# Tuning a minibinder against a spore coat protein

The target was a spore coat protein from Bacillaceae.

Target sequence: MNKELFSVFVGKGVRIGRGGHESKEGLLLGAFGTHIALFTETDGVIYFPYSHVKSLTSFAKGKLSYDEMFNTIELLPNENFVDLLNSQCRQWVKINRGGHDKIEGILLDANHEYVEISLNDELVYIATYHIKSVSFGEKFEVYERSNTTSQTLRRRK

Starting minibinder, 65 residues: MDTFKGEIAKEELGHILEEAQELLAEFLRENPDRFDPSSKYEIVMIRSKKIEDNLYRIKITFKPQ

Modelled complex:
Amino acid sequence: MNKELFSVFVGKGVRIGRGGHESKEGLLLGAFGTHIALFTETDGVIYFPYSHVKSLTSFAKGKLSYDEMFNTIELLPNENFVDLLNSQCRQWVKINRGGHDKIEGILLDANHEYVEISLNDELVYIATYHIKSVSFGEKFEVYERSNTTSQTLRRRK
Amino acid sequence: MDTFKGEIAKEELGHILEEAQELLAEFLRENPDRFDPSSKYEIVMIRSKKIEDNLYRIKITFKPQ
């Protein structure tokens, strides 16, 4: 799958995949250099690297319940997937969508080879190429007050 | 980094990135004393919130490239 194909469907309702944990429906918000951004009801904006997208199905926007889904959207328009991950250090991250591949926690570091996640007093290292999808926030709200430095991470629901 | 606010209609939410880019271009043109027009700027975050049934406030955070 590639940027040129997905760019045609920006602004439209699409389904990524056709079953399994990584299959999601939503509003396609963007097609970037390495990944797409799909707004979903359940996980907010999910970012899928093109190499892990198996199929695309397009449908009419009316099929989505946009009013309830779109109270709040947060889009990170990074063109590069590693830059996207690095922009979200110290934020809650959900890597993959289910099964044994799913990991959630606080993102500590990301680079070309791996990401480091803090979860339940463990440090988890995940090969970056293994990331089928990523989303940020939701389980705990990480508070940021200003454009100035240094915030204590806070968990709230 | 700098942040400003704009508004978009519900039907434009699917094109929120394009709308944000247009709003940024307008904001930069309206603030020539604050932002060098020969510089390039990139959006780092777009956040929207519904304020009425068909109207959304968007906050756009941007920085120099």
């Amino acid at each position: 799958m590639n940027k040129e194909l997905f760019s045609v469907f920006v602004g439209k309702g699409v389904r990524i995949g056709r079953g399994g944990h990584e299959s999601k429906e939503g509003l396609l918000l963007g097609a970037f250099g390495t990944h797409i951004a799909l707004f979903t009801e359940t996980d907010g904006v999910i970012y899928f690297p093109y190499s892990h997208v198996k199929s695309l199905t397009s449908f009419a926007k009316g099929k989505l319940s946009y009013d309830e889904m779109f109270n709040t959207i947060e889009l990170l328009p990074n063109e590069n997937f590693v830059d996207l991950l690095n922009s979200q250090c110290r934020q809650w991250v959900k890597i993959n969508r289910g099964g044994h591949d799913k990991i959630e926690g606080i993102l500590l570091d990301a680079n070309h080879e791996y990401v480091e996640i803090s979860l339940n007093d463990e440090l988890v290292y995940i090969a970056t190429y293994h990331i089928k999808s990523v989303s940020f926030g939701e389980k705990f709200e990480v508070y940021e007050r200003s454009n100035t430095t240094s915030q204590t991470l806070r968990r709230r629901k | 980094m700098d942040t400003f606010k704009g508004e978009i209609a519900k039907e434009e939410l699917g094109h929120i990135l394009e709308e944000a880019q247009e709003l940024l271009a307008e904001f930069l043109r309206e603030n020539p004393d604050r932002f060098d027009p020969s510089s390039k700027y990139e959006i780092v975050m777009i956040r929207s919130k519904k304020i009425e049934d068909n109207l959304y406030r968007i906050k756009i955070t941007f920085k120099p490239q």

Every structure and binding outcome described here was predicted by computer, not measured.

## The helix junction and the second strand

Round 1 introduced G14A and I16L, where the binder's first and second helices meet, and the predicted effect was positive. G14 had formed a backbone hydrogen bond with target G11; alanine rested against that residue instead, while binder H15 loosened its contact there. I16 had only grazed target L29 and L75, whereas leucine settled against target I73. A better nonpolar fit may explain the gain, though neither mutation was tested alone. Both were carried forward in the current lead.

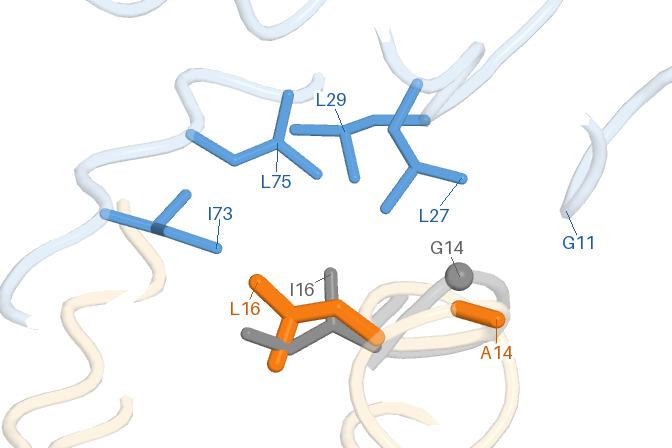
G14A and I16L near target G11, L29, I73 and L75, with old side chains in gray, new ones in orange and target residues in blue. The close-ups each come from a single predicted structure, whose polar contacts are dashed; the description keeps to bonds found in a majority of the models.

Round 2 tried K49A in the second strand and Y56F in the third, and ranked about level with the current lead. Position 49 stayed on the fringe, near target N71. Phenylalanine lost the tyrosine's contact with target F70, while binder K5 gained one with target T152. The aromatic contact seemed dispensable in this setting, but neither mutation was kept.

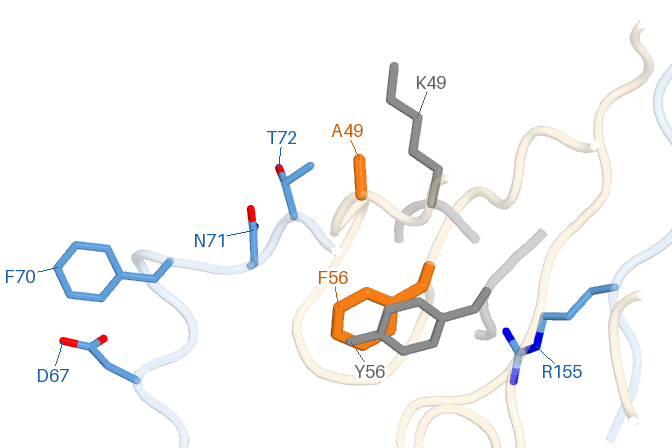
K49A and Y56F, shown with target F70, N71 and T72.

In round 3, the second-strand pair R47I and S48R underperformed badly in silico. R47 had made a salt bridge with target E74, and S48 a backbone hydrogen bond with target I73. The binder now shifted, placing I47 against target E122 and V124 and R48 against target L123 and Y125, and its first helix lost its contacts with target G11, D67 and F70. Either the lost charge pair or the extra bulk at 48 could have upset the original strand pairing.

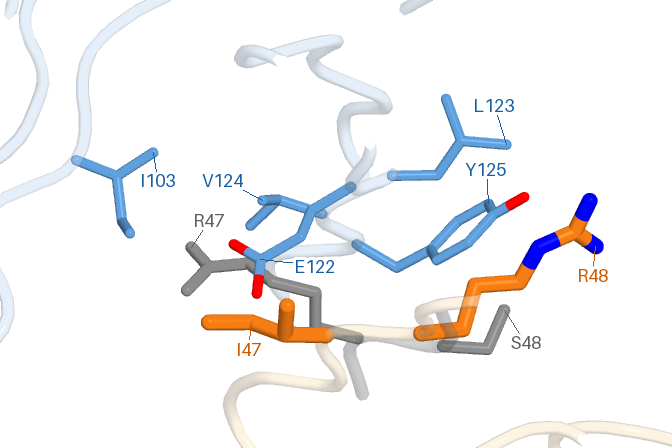
R47I and S48R near target E122, L123, V124 and Y125, with the old binder laid onto the new pose.

Round 4 combined K10S in the first helix with L16V in the second, and ranked far worse. Serine could not replace the lysine's salt bridge to target D67, and the shorter valine lost the leucine's contact with target I73. The binder moved, also giving up contacts at L13, A14 and L17. Charge at 10, reach at 16 or both may have held the helices in place.

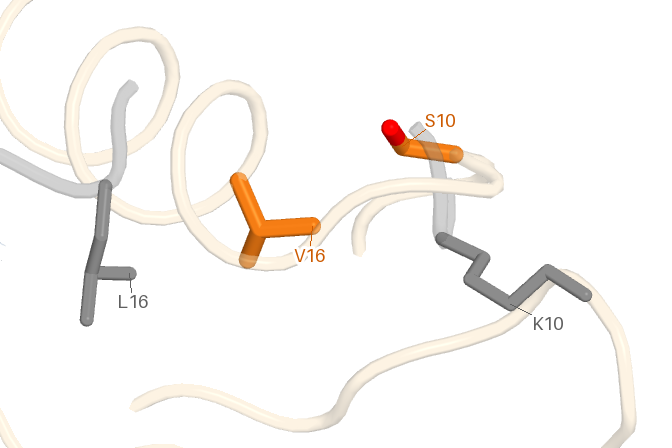
K10S and L16V, with the old binder laid onto the new pose and no target residue near enough to draw.

Round 5 paired K10H with L17I in the same helices, and the predicted effect was strongly negative. In the current lead, K10 paired with target D67 and L17 leaned on target F32. The variant could not be placed reliably, so its contacts were unknown. Histidine is mostly neutral and isoleucine branches close to the backbone, making either a plausible poor substitute.

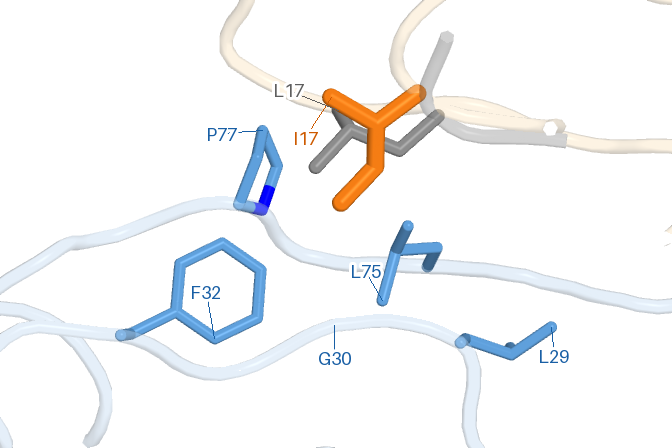
L17I beside target L29, F32, L75 and P77.

With H15Q in the loop between the helices and K50M in the second strand, round 6 ranked much worse than the current lead. H15 had only brushed target V10 and G11, while K50 had lain against target N71 and shared a backbone hydrogen bond with it. No dependable binding arrangement emerged. Methionine can make the same backbone bond, so the old contacts did not readily explain a drop this large.

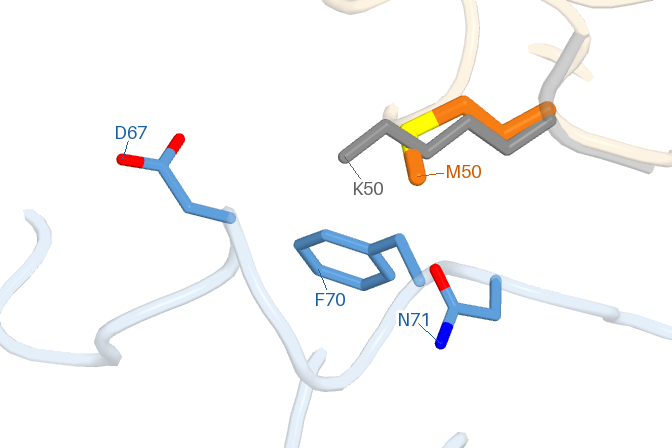
K50M near target D67, F70 and N71, with the variant superimposed on the earlier design's pose.

Round 7 made M45R and K49S in the second strand, and outperformed the current lead in silico. M45 had rested against target E74 and L76. Arginine preserved those contacts and added a salt bridge to E74, a natural fit for a long side chain with a positive tip. S49, like the lysine before it, only skimmed target N71 and T72. The salt bridge offered a plausible explanation, although the mutations were not separated. Both joined the current lead.

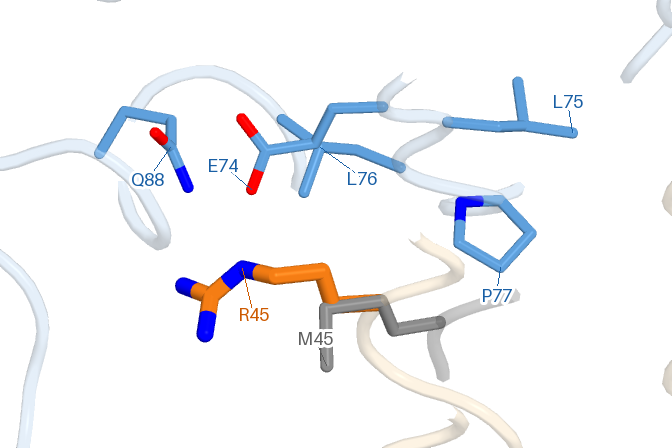
M45R alongside target E74, L75, L76 and P77.

## The target's tail and the patch around its P77

Round 8 changed the binder's N-terminal end with M1N and K5H, and the predicted effect was neutral. Position 1 stayed out of the interface. In the first strand, H5 retained the backbone hydrogen bond to target L153 and added one to target Q151, while binder S48 gained a hydrogen bond to the backbone of target I73. Backbone pairing need not depend on a particular side chain, which may explain the tolerance. The current lead was unchanged.

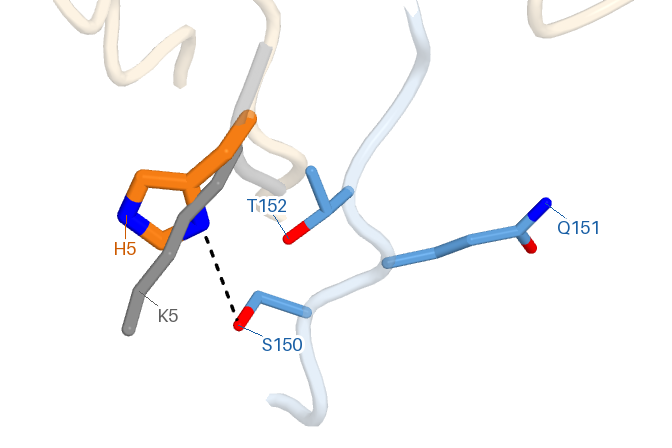
K5H next to target S150, Q151 and T152.

Round 9, with I8L in the first strand and E22A in the second helix, ranked about the same. Both positions went from having no stable partner to lightly touching target R156. Binder E7, E19 and E26 formed new salt bridges with target R155, R156 and R154, respectively. These acidic residues complemented the target's basic C-terminal tail, yet brought no advantage, and the mutations were left behind.

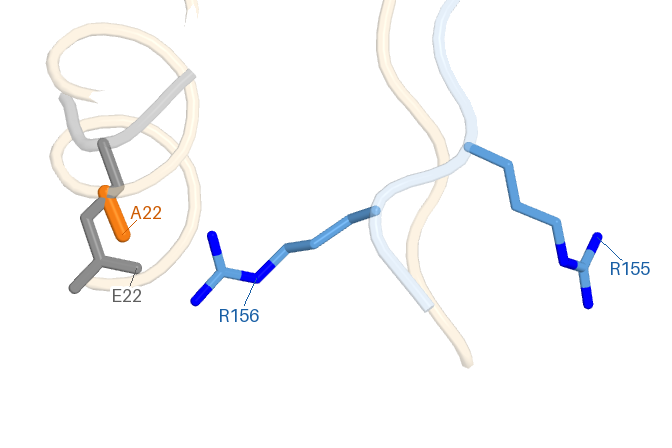
E22A with target R155 and R156.

Round 10 put I43W and S48H into the second strand, and the variant underperformed by a wide margin in silico. I43 had sat against target P77, and S48 had paired with the backbone of target I73. The prediction gave no trustworthy placement for the variant. Both replacements were bulkier and may have crowded the paired strands. Enlarging S48 had also accompanied the drop in round 3, though again with a second mutation present.

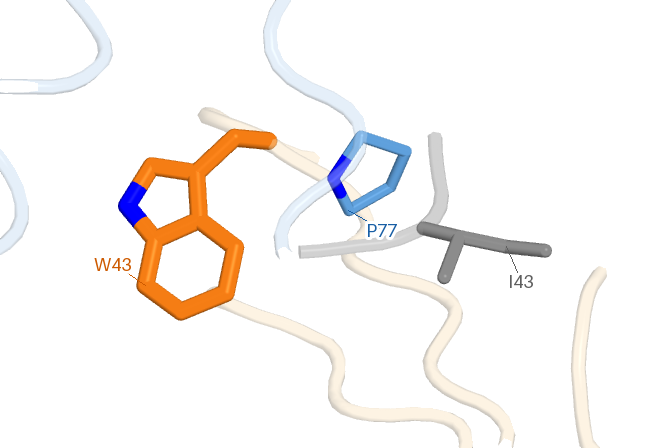
I43W beside target P77, with the variant overlaid on the earlier design's pose.

E22R and E30F, both in the second helix, left the ranking essentially unchanged in round 11. F30 made a fuller contact with target L153 than glutamate had, but R22, at a previously unengaged position, brought a positive charge close to target R155. Binder R45 and R47 also gained salt bridges with target E144. Favorable contacts and repulsion may have cancelled, or this region may have mattered little. Neither mutation was adopted.

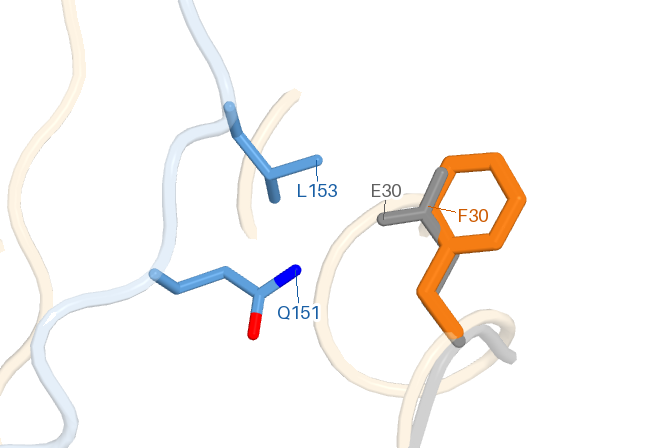
E30F near target Q151 and L153.

Round 12 tested K5I in the first strand with R45P in the second, and the predicted effect was sharply negative. K5 had bonded to the backbone of target L153, and R45 had engaged target E74 and L76; the variant's position on the target was uncertain. Proline was the likelier culprit, since it removes the charge, lacks a backbone NH and fits strands poorly, but K5I could not be cleared.

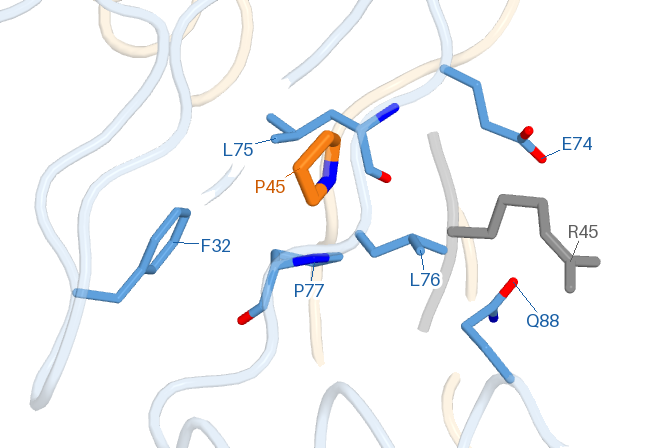
R45P near target E74, L75, L76 and P77, with the variant placed on the earlier design's pose.

Round 13 brought D2E to the first strand and L17F to the second helix, and performed on a par with the current lead in silico. Neither acid at position 2 engaged the target. F17 kept the leucine's contact with target F32 and also reached target P77. This nonpolar patch apparently had room for a ring without rewarding it, and the current lead stayed as it was.

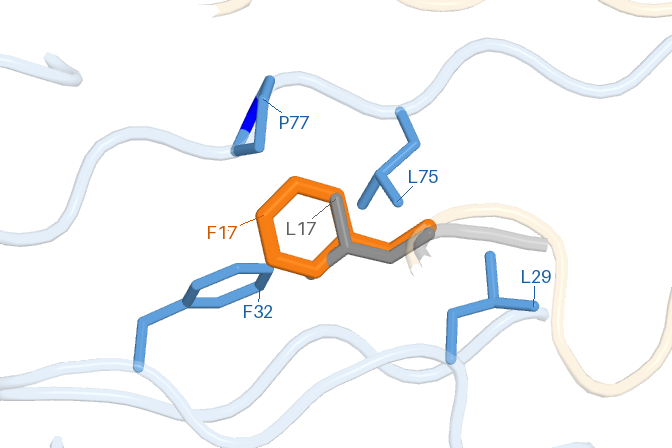
L17F among target L29, F32, L75 and P77.

In round 14, E22D in the second helix and I43N in the second strand ranked far worse. E22 had lacked a lasting target contact, whereas I43 had covered target P77, and the variant yielded no reliable complex. Position 22 had already accepted alanine and arginine, so suspicion fell on I43N: a polar amide is a poor match for proline's nonpolar ring. That remained an inference from a paired change.

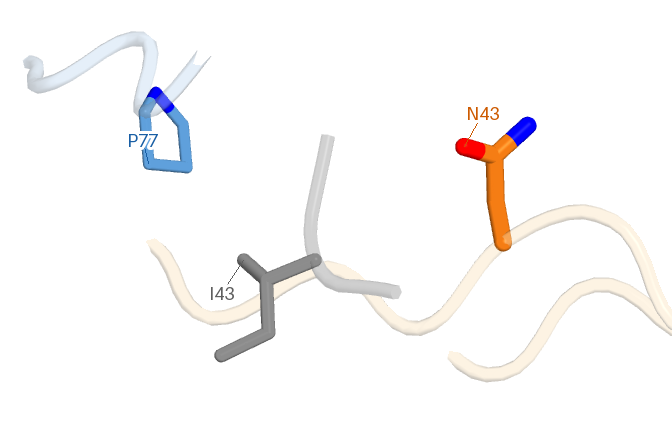
I43N beside target P77, with the variant laid onto the earlier design's pose.

## The first strand and its neighbors

Round 15 combined A9D in the first strand with E11Q in the first helix, with no appreciable predicted effect. Unlike the unengaged alanine, D9 formed salt bridges with target R154 and R156 and a backbone hydrogen bond with target R155. Position 11 remained free. Binder K10 traded target D67 for K157, binder L16 moved from target I73 to L75, and binder H15 met target V10, while binder L13 lost target F70. Gains at the tail may have been offset by losses elsewhere, and the pair was not kept.

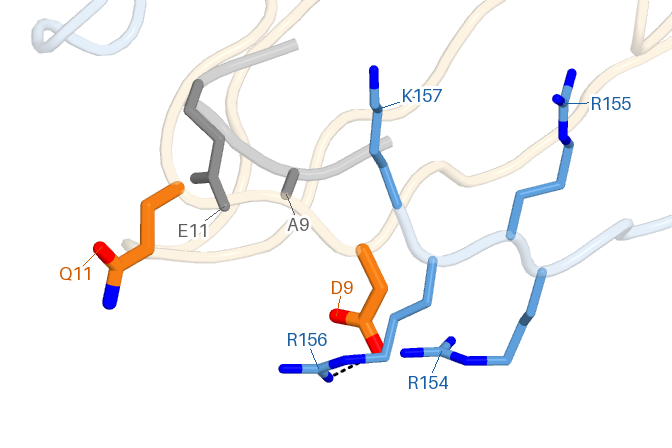
A9D and E11Q with target R154, R155, R156 and K157.

Round 16 tried K5S in the first strand and R34H in a loop, and ranked alongside the current lead without replacing it. The backbone hydrogen bond at position 5 moved from target L153 to Q151, and binder S48 gained a bond to the backbone of target I73. Position 34 had no stable partner before or after. As in round 8, the lysine at 5 appeared replaceable.

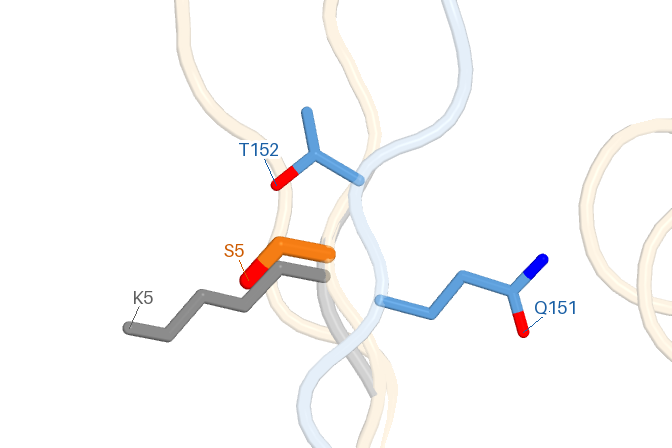
K5S next to target Q151 and T152.

## The interface as a whole

The best design came from round 7 and carried G14A, I16L, M45R and K49S. It ranked far better than the starting binder, and its interface was predicted with confidence.

Final sequence: MDTFKGEIAKEELAHLLEEAQELLAEFLRENPDRFDPSSKYEIVRIRSSKIEDNLYRIKITFKPQ

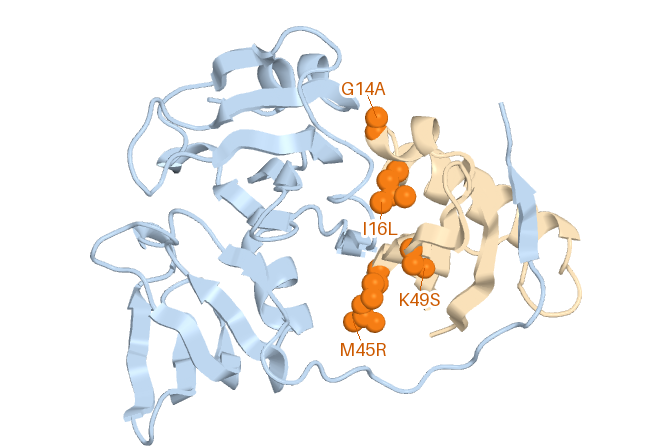
The final complex, with the target in pale blue, the binder in pale orange and side chains that differ from the start as orange spheres.

The predictions favored a binder whose second strand ran along the target, with I46, S48 and K50 hydrogen-bonded to the backbones of target L75, I73 and N71. Around that pairing, the preferred side chains were a medium-sized hydrophobe at 43 for target P77, arginine at 45 for target E74 and L76, and a small residue at 48. The best design also retained R47 and K50.

On the helices, the favored set was lysine at 10 for target Y66 and D67, leucine at 13 for target F70, alanine at 14 for target G11, leucine at 16 for target I73, and leucine or phenylalanine at 17 for target F32. The target's tail paired with the backbone of binder K5 and E7, met the nonpolar L23 and F27, and formed salt bridges with binder E19 and E26. Further contacts there never improved the ranking.

The predictions argued against bulk at 48, tryptophan or asparagine at 43, proline at 45, valine at 16, isoleucine at 17, and removing the positive charge at 10, 47 or 50. Each of those warnings came from a pair of mutations, so each marks a suspect whose individual cost was not established.